Interviewer: The target is an acylphosphatase from leotiomyceta, possibly just one domain of it: MALTRVRFRVHGTVQGVSFRAFTQKRATEYGVTGWVQNSPDGRVSPPSSMDNIDQASDTEQVEGEIQGEPDLVQKLLKDVDKGPRHAHVVKLEKSDIETQEDEQSFEIRR

The starting binder is a nanobody, numbered sequentially along its chain: QVQLVETGGGLVQPGGSLRLSCTASGFDSDVGLSTWYRQAPGKQRELVAVINSLVDYINYTDSVRGRFTISRDNTKNMVYLQMNSLKPEDTAVYYCNVGRSSSWGQGTQVTVSS

Predicted starting complex, target first:
Amino acid sequence: MALTRVRFRVHGTVQGVSFRAFTQKRATEYGVTGWVQNSPDGRVSPPSSMDNIDQASDTEQVEGEIQGEPDLVQKLLKDVDKGPRHAHVVKLEKSDIETQEDEQSFEIRR
Amino acid sequence: QVQLVETGGGLVQPGGSLRLSCTASGFDSDVGLSTWYRQAPGKQRELVAVINSLVDYINYTDSVRGRFTISRDNTKNMVYLQMNSLKPEDTAVYYCNVGRSSSWGQGTQVTVSS
Repeated sequence: MALTRVRFRVHGTVQGVSFRAFTQKRATEYGVTGWVQNSPDGRVSPPSSMDNIDQASDTEQVEGEIQGEPDLVQKLLKDVDKGPRHAHVVKLEKSDIETQEDEQSFEIRR
Repeated sequence: QVQLVETGGGLVQPGGSLRLSCTASGFDSDVGLSTWYRQAPGKQRELVAVINSLVDYINYTDSVRGRFTISRDNTKNMVYLQMNSLKPEDTAVYYCNVGRSSSWGQGTQVTVSS
């Protein structure tokens, strides 16, 4: 059984709703490593406007990479597709990529 | 620092059984993941079994499924690998790991030979 690594990107109302912290918590519980960040080049609302769910934009993006046992990576992808409370995920893009050696943790990138 | 000590290896005939033990210390309280790996001479280290007690997950590599059983005793911080129906291809140094630690123990040698 080999580890798998997946690059992902979620679209929707996904910034300013604790999406990165939610992902890190679930990844840590599963022993999945990698990183997550708010996408830097999206036309995303500032953090304060993302707290207003009634005016949320579906153009926000969160992206990252996840690595671990295949079943646990898929479990995390299901969590990401559902999202945390107050998030609205409209699309999840993913692709398999080459694994990294000696990755020990799941990090939030800024 | 995570410190890992593997014990229970030895020389056994084909079809025999061994029980490996792993004592881990210095690990984070969030860690539910424990793994057994093995490495034969001249080969890459391969995953054998994984348990994650936080999410009730157990899995095995195909070559040992049905013959090996991973378990964990949380009250003793011990991880076990019960190995039954041993074959010559199971000959390797066996290592445990907790979480995704980059620290490794010395391992325990398992030799299956007639």

Where do they meet?

Designer: Every structure and outcome here is a computed prediction, with no assay behind it. The binder's CDR2 lies against the target's helical residues Glu29, Tyr30, Asp71 and Leu72 and loop residue Glu69. CDR3 reaches the target's Gly31, Thr33, Glu69 and Gln104, while framework Leu47 rests on the target's Met1. Each step is compared with the baseline, the best design so far.

Interviewer: What does L33N/V55P do, across CDR1 and CDR2?

Designer: The modelled interaction gets much weaker, and no reliable pose emerges. The binder's Leu33 only grazed target Gly31, while Val55 lay against target Tyr30. Proline may distort CDR2, but either substitution could be responsible.

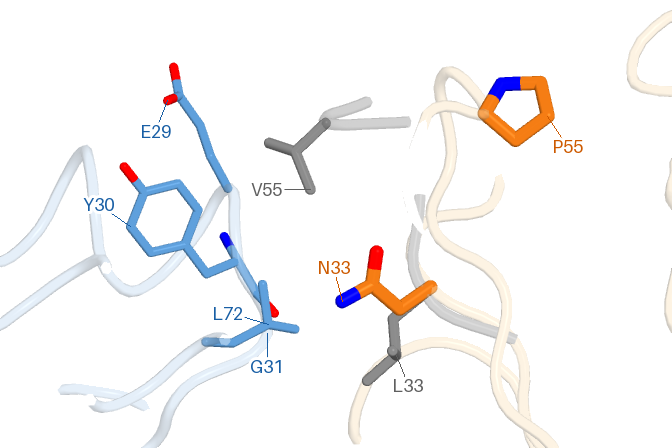
L33N/V55P laid onto the baseline pose near target Glu29, Tyr30, Gly31 and Leu72, with old side chains gray, new ones orange and target residues blue. In every panel, a dashed line is a polar contact in that particular model; only those that persist from model to model count as bonds in the text.

Interviewer: And Y57F, in CDR2?

Designer: Predicted binding is far weaker, with no dependable pose. The binder's Tyr57 hydrogen-bonded to target Asp71 and pressed against it and Leu72. Phenylalanine keeps the ring but lacks the hydroxyl, suggesting that this acidic spot needs a polar partner.

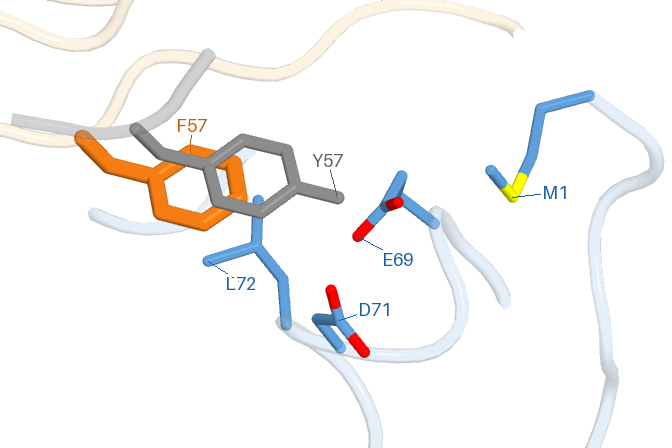
Y57F with target Met1, Glu69, Asp71 and Leu72.

Interviewer: What about V50A, also in CDR2?

Designer: It weakens the modelled interaction. The binder's Val50 sat against target Glu69, whereas alanine hardly reaches Glu69 or Met1. New contacts with target Glu29 and Lys75 elsewhere apparently cannot repay the lost bulk.

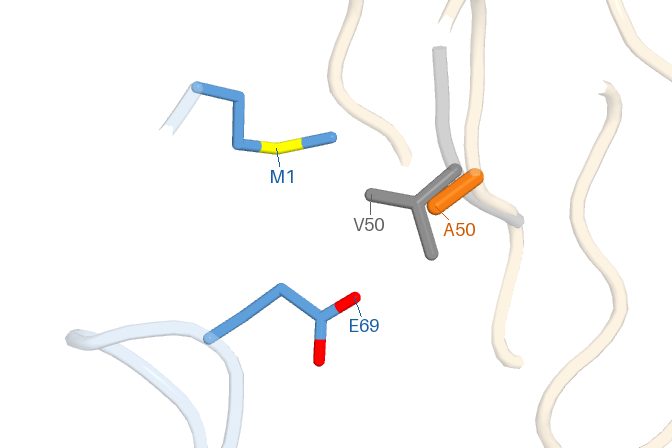
V50A beside target Met1 and Glu69.

Interviewer: How does G32N/S101G fare, in CDR1 and CDR3?

Designer: The modelled interaction is essentially unchanged. The binder's Gly32 had no lasting contact, and asparagine only brushes target Glu29, which binder Leu54 now also meets. Glycine at 101 gives up a faint touch on target Gln104.

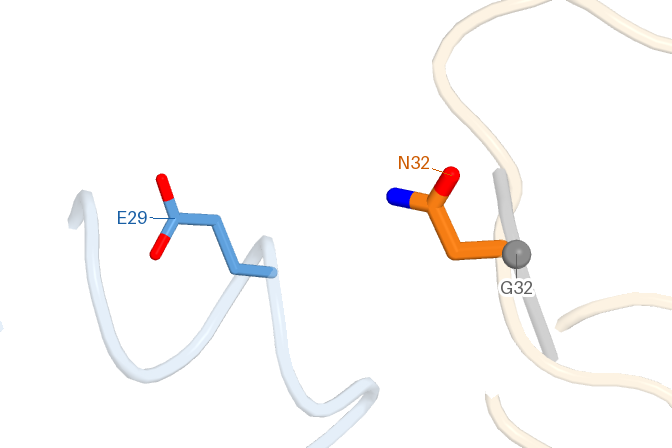
G32N near target Glu29.

Interviewer: What happens with N52H/R100Q, in CDR2 and CDR3?

Designer: The modelled interaction weakens sharply, leaving no credible pose. The binder's Asn52 hydrogen-bonded to the backbone of target Glu29 and Tyr30. Its Arg100 bonded to the backbone of target Gly31, lay on Thr33 and Gln104, and formed a salt bridge with Glu69. Histidine is bulkier and glutamine uncharged, but their effects cannot be separated.

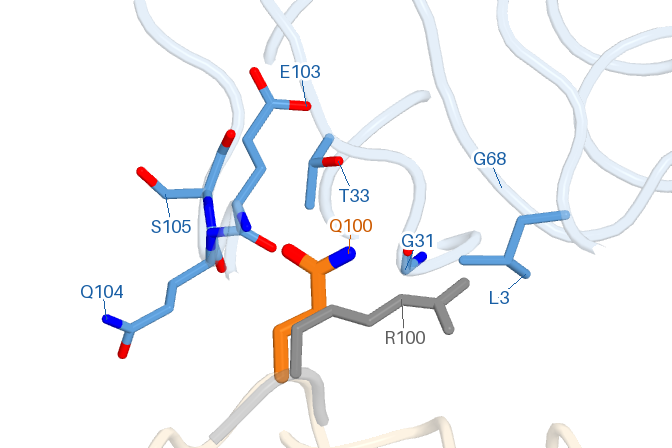
R100Q laid onto the baseline pose, with target residues including Gly31, Thr33 and Gln104.

Interviewer: And N52V alone?

Designer: The modelled interaction gets stronger, so this becomes the baseline. Valine trades those backbone hydrogen bonds for packing against target Tyr30 and Leu72, a hydrophobic patch that seems to suit a compact nonpolar group. Binder Arg100 loses its salt bridge, but Asp30 forms one with target Lys25, Gly32 bonds backbone to backbone with target Glu29, and Val55 reaches target Lys75.

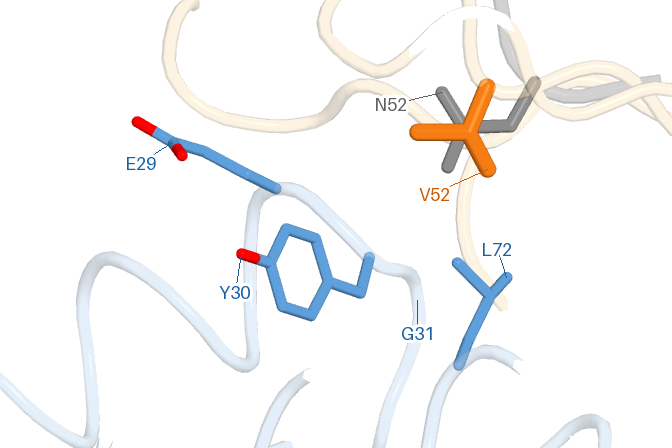
N52V among target Glu29, Tyr30, Gly31 and Leu72.

Interviewer: What comes of G32N/R100F?

Designer: Predicted binding becomes much stronger, and both substitutions are carried forward. The pose shifts. In place of glycine's backbone bond, the binder's Asn32 hydrogen-bonds to the backbone of target Thr28 and Glu29 and lies against Gly31. Phe100 leaves arginine's partners to nestle among target Leu3, Gln67, Gly68 and Thr99, its backbone bonding to that of Asp102. Binder Leu47 adds target Ala2 and Leu3, while the contacts with Lys25 and Lys75 go. Burying the ring plausibly helps, though this step cannot divide the credit.

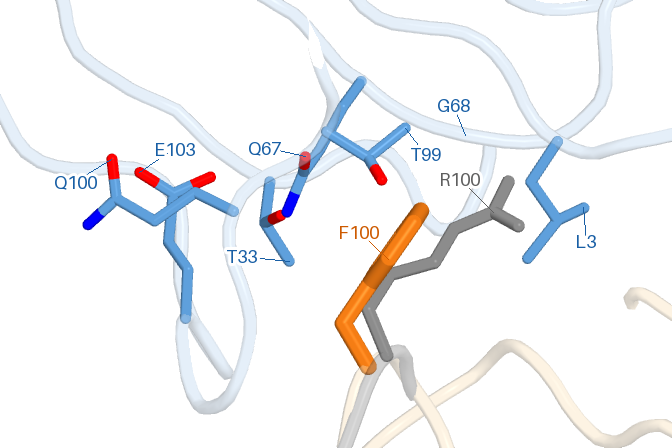
R100F with the old binder laid onto the new pose, near target Leu3, Thr33, Gln67, Gly68 and Thr99.

Interviewer: Does S29P in CDR1 change anything?

Designer: The modelled interaction stays about level. Neither serine nor proline holds a contact with the target. Binder Leu54 slips off target Glu29 at no evident cost, and the baseline keeps serine.

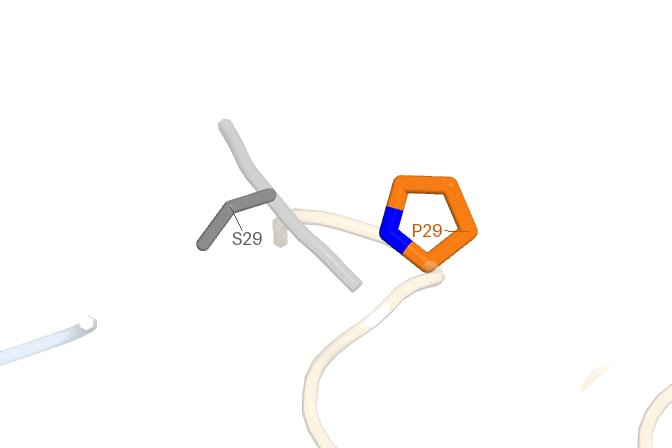
S29P with the old binder laid onto the new pose and no target residue close enough to draw.

Interviewer: What about Y57H?

Designer: It strengthens the modelled interaction and joins the baseline. In this pose the binder's Tyr57 hydrogen-bonded to target Glu69 and Asp71. Histidine keeps the Glu69 bond and still lies against both acids and Leu72, while binder Asn59 picks up a bond to Asp71. Binder Val31 and Val50 lose target Gln104 and Met1, respectively. The smaller ring, which unlike phenylalanine can donate a hydrogen bond, may leave room for Asn59.

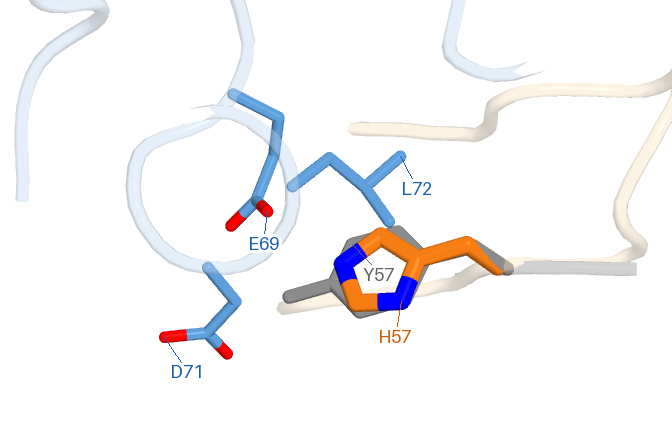
Y57H against target Glu69, Asp71 and Leu72.

Interviewer: And V55N, in CDR2?

Designer: The modelled interaction gets weaker. The binder's Val55 rested on target Glu29 and Tyr30, but asparagine only skims them and Leu72. Binder Asn32 also loses its hold on target Glu29 and Gly31, although Asp28 reaches target Gln104. Valine's nonpolar surface probably steadies this stretch of the interface.

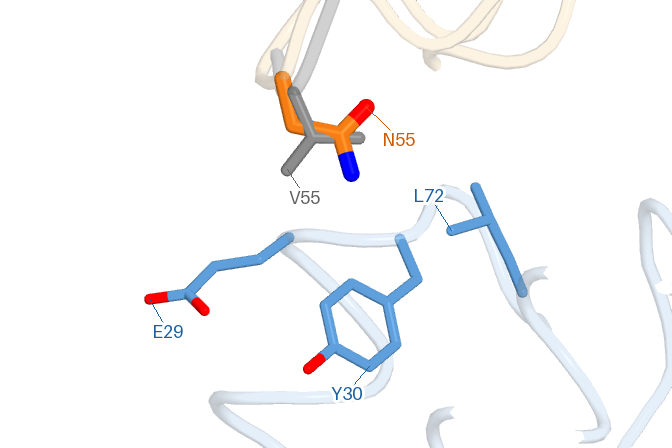
V55N near target Glu29, Tyr30 and Leu72.

Interviewer: How does S101M do, in CDR3?

Designer: Predicted strength hardly moves, so serine stays. The binder's Ser101 just grazed target Asp102, and methionine lies against both Asp102 and Gln104. Extra contact here evidently need not bring a gain.

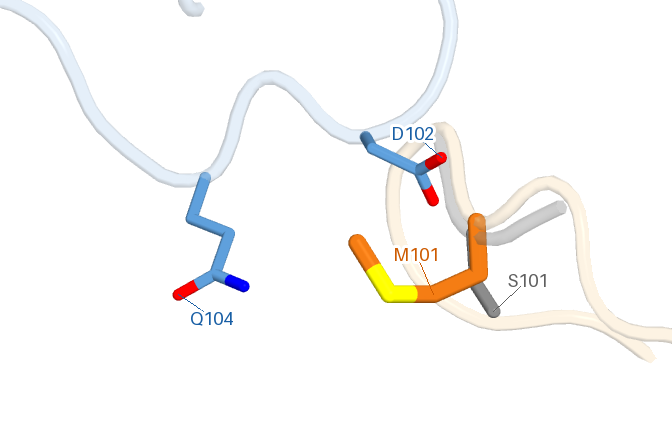
S101M beside target Asp102 and Gln104.

Interviewer: What about T35I/F100Y, in CDR1 and CDR3?

Designer: Together they weaken the modelled interaction. The binder's Ile35 sits more fully on target Leu3 than threonine did. Tyr100 keeps most of phenylalanine's contacts, swaps target Thr99 for Thr33, and adds hydrogen bonds to the backbone of Gly31 and Gln67. However, binder Asn32, Leu47 and His57 lose their packing on target Gly31, Ala2 and Asp71, respectively. Local gains may disturb the wider fit, and neither substitution can be blamed alone.

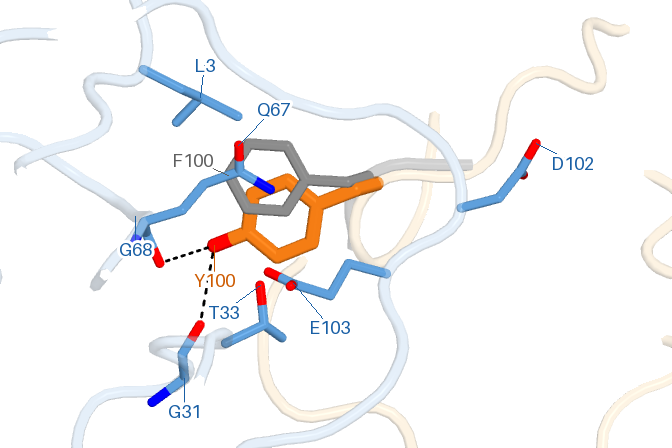
F100Y with target residues including Leu3, Gly31, Thr33, Gln67 and Gly68.

Interviewer: And V52G?

Designer: The modelled interaction becomes far weaker, without a trustworthy pose. Glycine removes the binder side chain that lay on target Tyr30 and Leu72, probably leaving a gap and loosening CDR2.

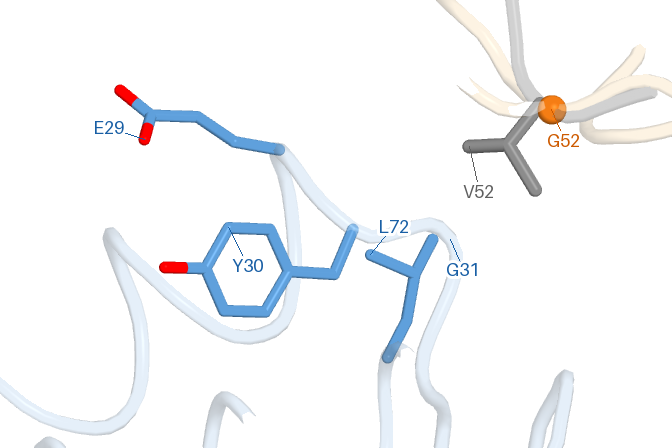
V52G laid onto the baseline pose near target Glu29, Tyr30, Gly31 and Leu72.

Interviewer: What does S101T do?

Designer: It makes no real difference to the modelled interaction. Threonine brushes target Asp102 just as serine does, so this binder position looks tolerant. The baseline stands.

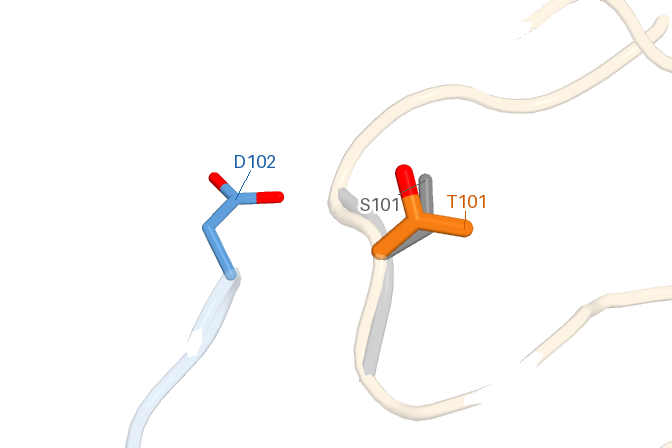
S101T near target Asp102.

Interviewer: And V52N/F100R, which restores two starting residues?

Designer: Predicted binding gets much weaker. The pose shifts, and the binder's Asn52 exchanges packing on target Tyr30 and Leu72 for its old backbone bonds. Arg100 lies only on target Thr33, giving up all of phenylalanine's contacts. Binder Leu33 meets target Gly31, but Asn32 loses Thr28, Glu29 and Gly31. This suggests that Asn32 depends on the pose that Val52 and Phe100 support.

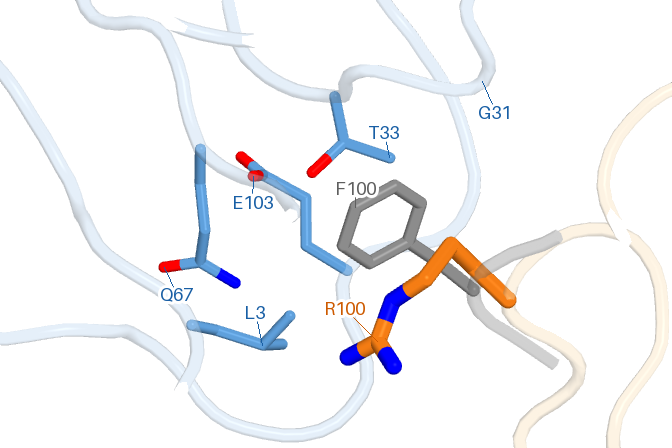
F100R with the old binder laid onto the new pose, near target Leu3, Gly31, Thr33, Gln67 and Glu103.

Interviewer: What about N32S?

Designer: A weaker modelled interaction results. Serine barely reaches target Gly31 and lacks asparagine's bonds to the backbone of Thr28 and Glu29, presumably because it is too short. Binder Val55 also loses target Tyr30. With the substitution isolated, Asn32 does appear to contribute in this pose.

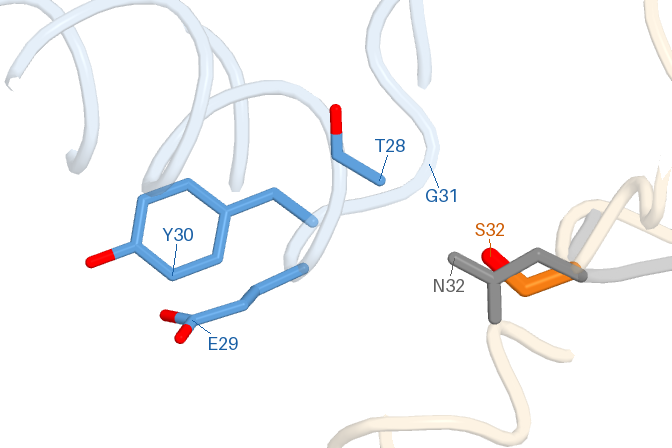
N32S beside target Thr28, Glu29, Tyr30 and Gly31.

Interviewer: And N32L/V55H?

Designer: The modelled interaction is much weaker, and no convincing pose remains. Leucine's side chain cannot make the hydrogen bonds of binder Asn32, and histidine may crowd target Glu29 and Tyr30 where Val55 fitted. Either or both could be the cause.

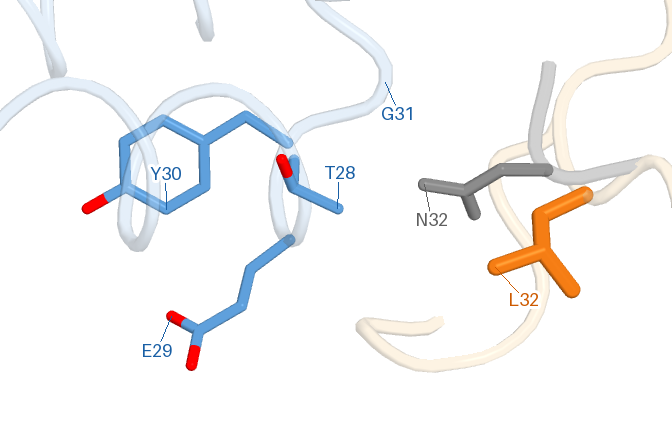
N32L laid onto the baseline pose near target Thr28, Glu29, Tyr30 and Gly31.

Interviewer: Which design comes out best overall?

Designer: The one carrying G32N/N52V/Y57H/R100F, with a confidently modelled interface and far stronger predicted binding than the start: QVQLVETGGGLVQPGGSLRLSCTASGFDSDVNLSTWYRQAPGKQRELVAVIVSLVDHINYTDSVRGRFTISRDNTKNMVYLQMNSLKPEDTAVYYCNVGFSSSWGQGTQVTVSS

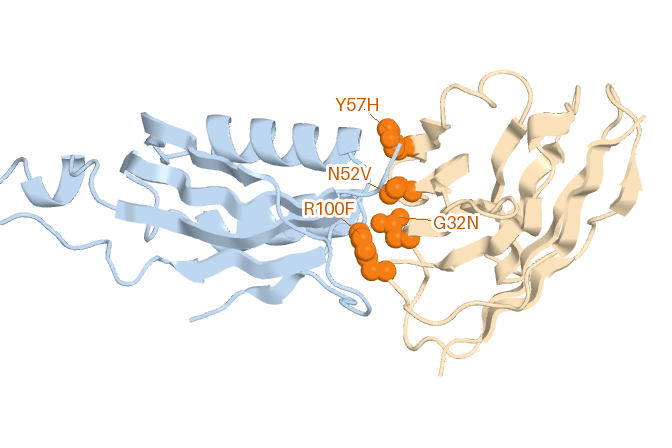
The whole final complex, with the target pale blue, the binder pale orange and side chains that differ from the start as orange spheres.

Interviewer: So what does this target want from a binder?

Designer: The predictions favor compact nonpolar side chains in CDR2: Val52 on target Tyr30 and Leu72, Val55 on Glu29 and Tyr30, and Val50 on Glu69. They favor hydrogen-bond donors facing the target's acidic Glu69 and Asp71, supplied by binder His57 and Asn59. Binder Asn32 has the reach and polarity to bond to the target backbone at Thr28 and Glu29. Binder Phe100 fits among target Leu3, Gln67, Gly68 and Thr99, with Leu47 covering the target's N-terminus and Ser102 bonding to target Asp102.

They disfavor shrinking binder positions 50 or 52, serine at 32, asparagine at 52 or 55, and a ring at 57 that cannot hydrogen-bond. Arginine and tyrosine at 100 also fare worse than phenylalanine, though only in paired substitutions. Binder positions 29 and 101 tolerate the changes tried but offer no predicted gain.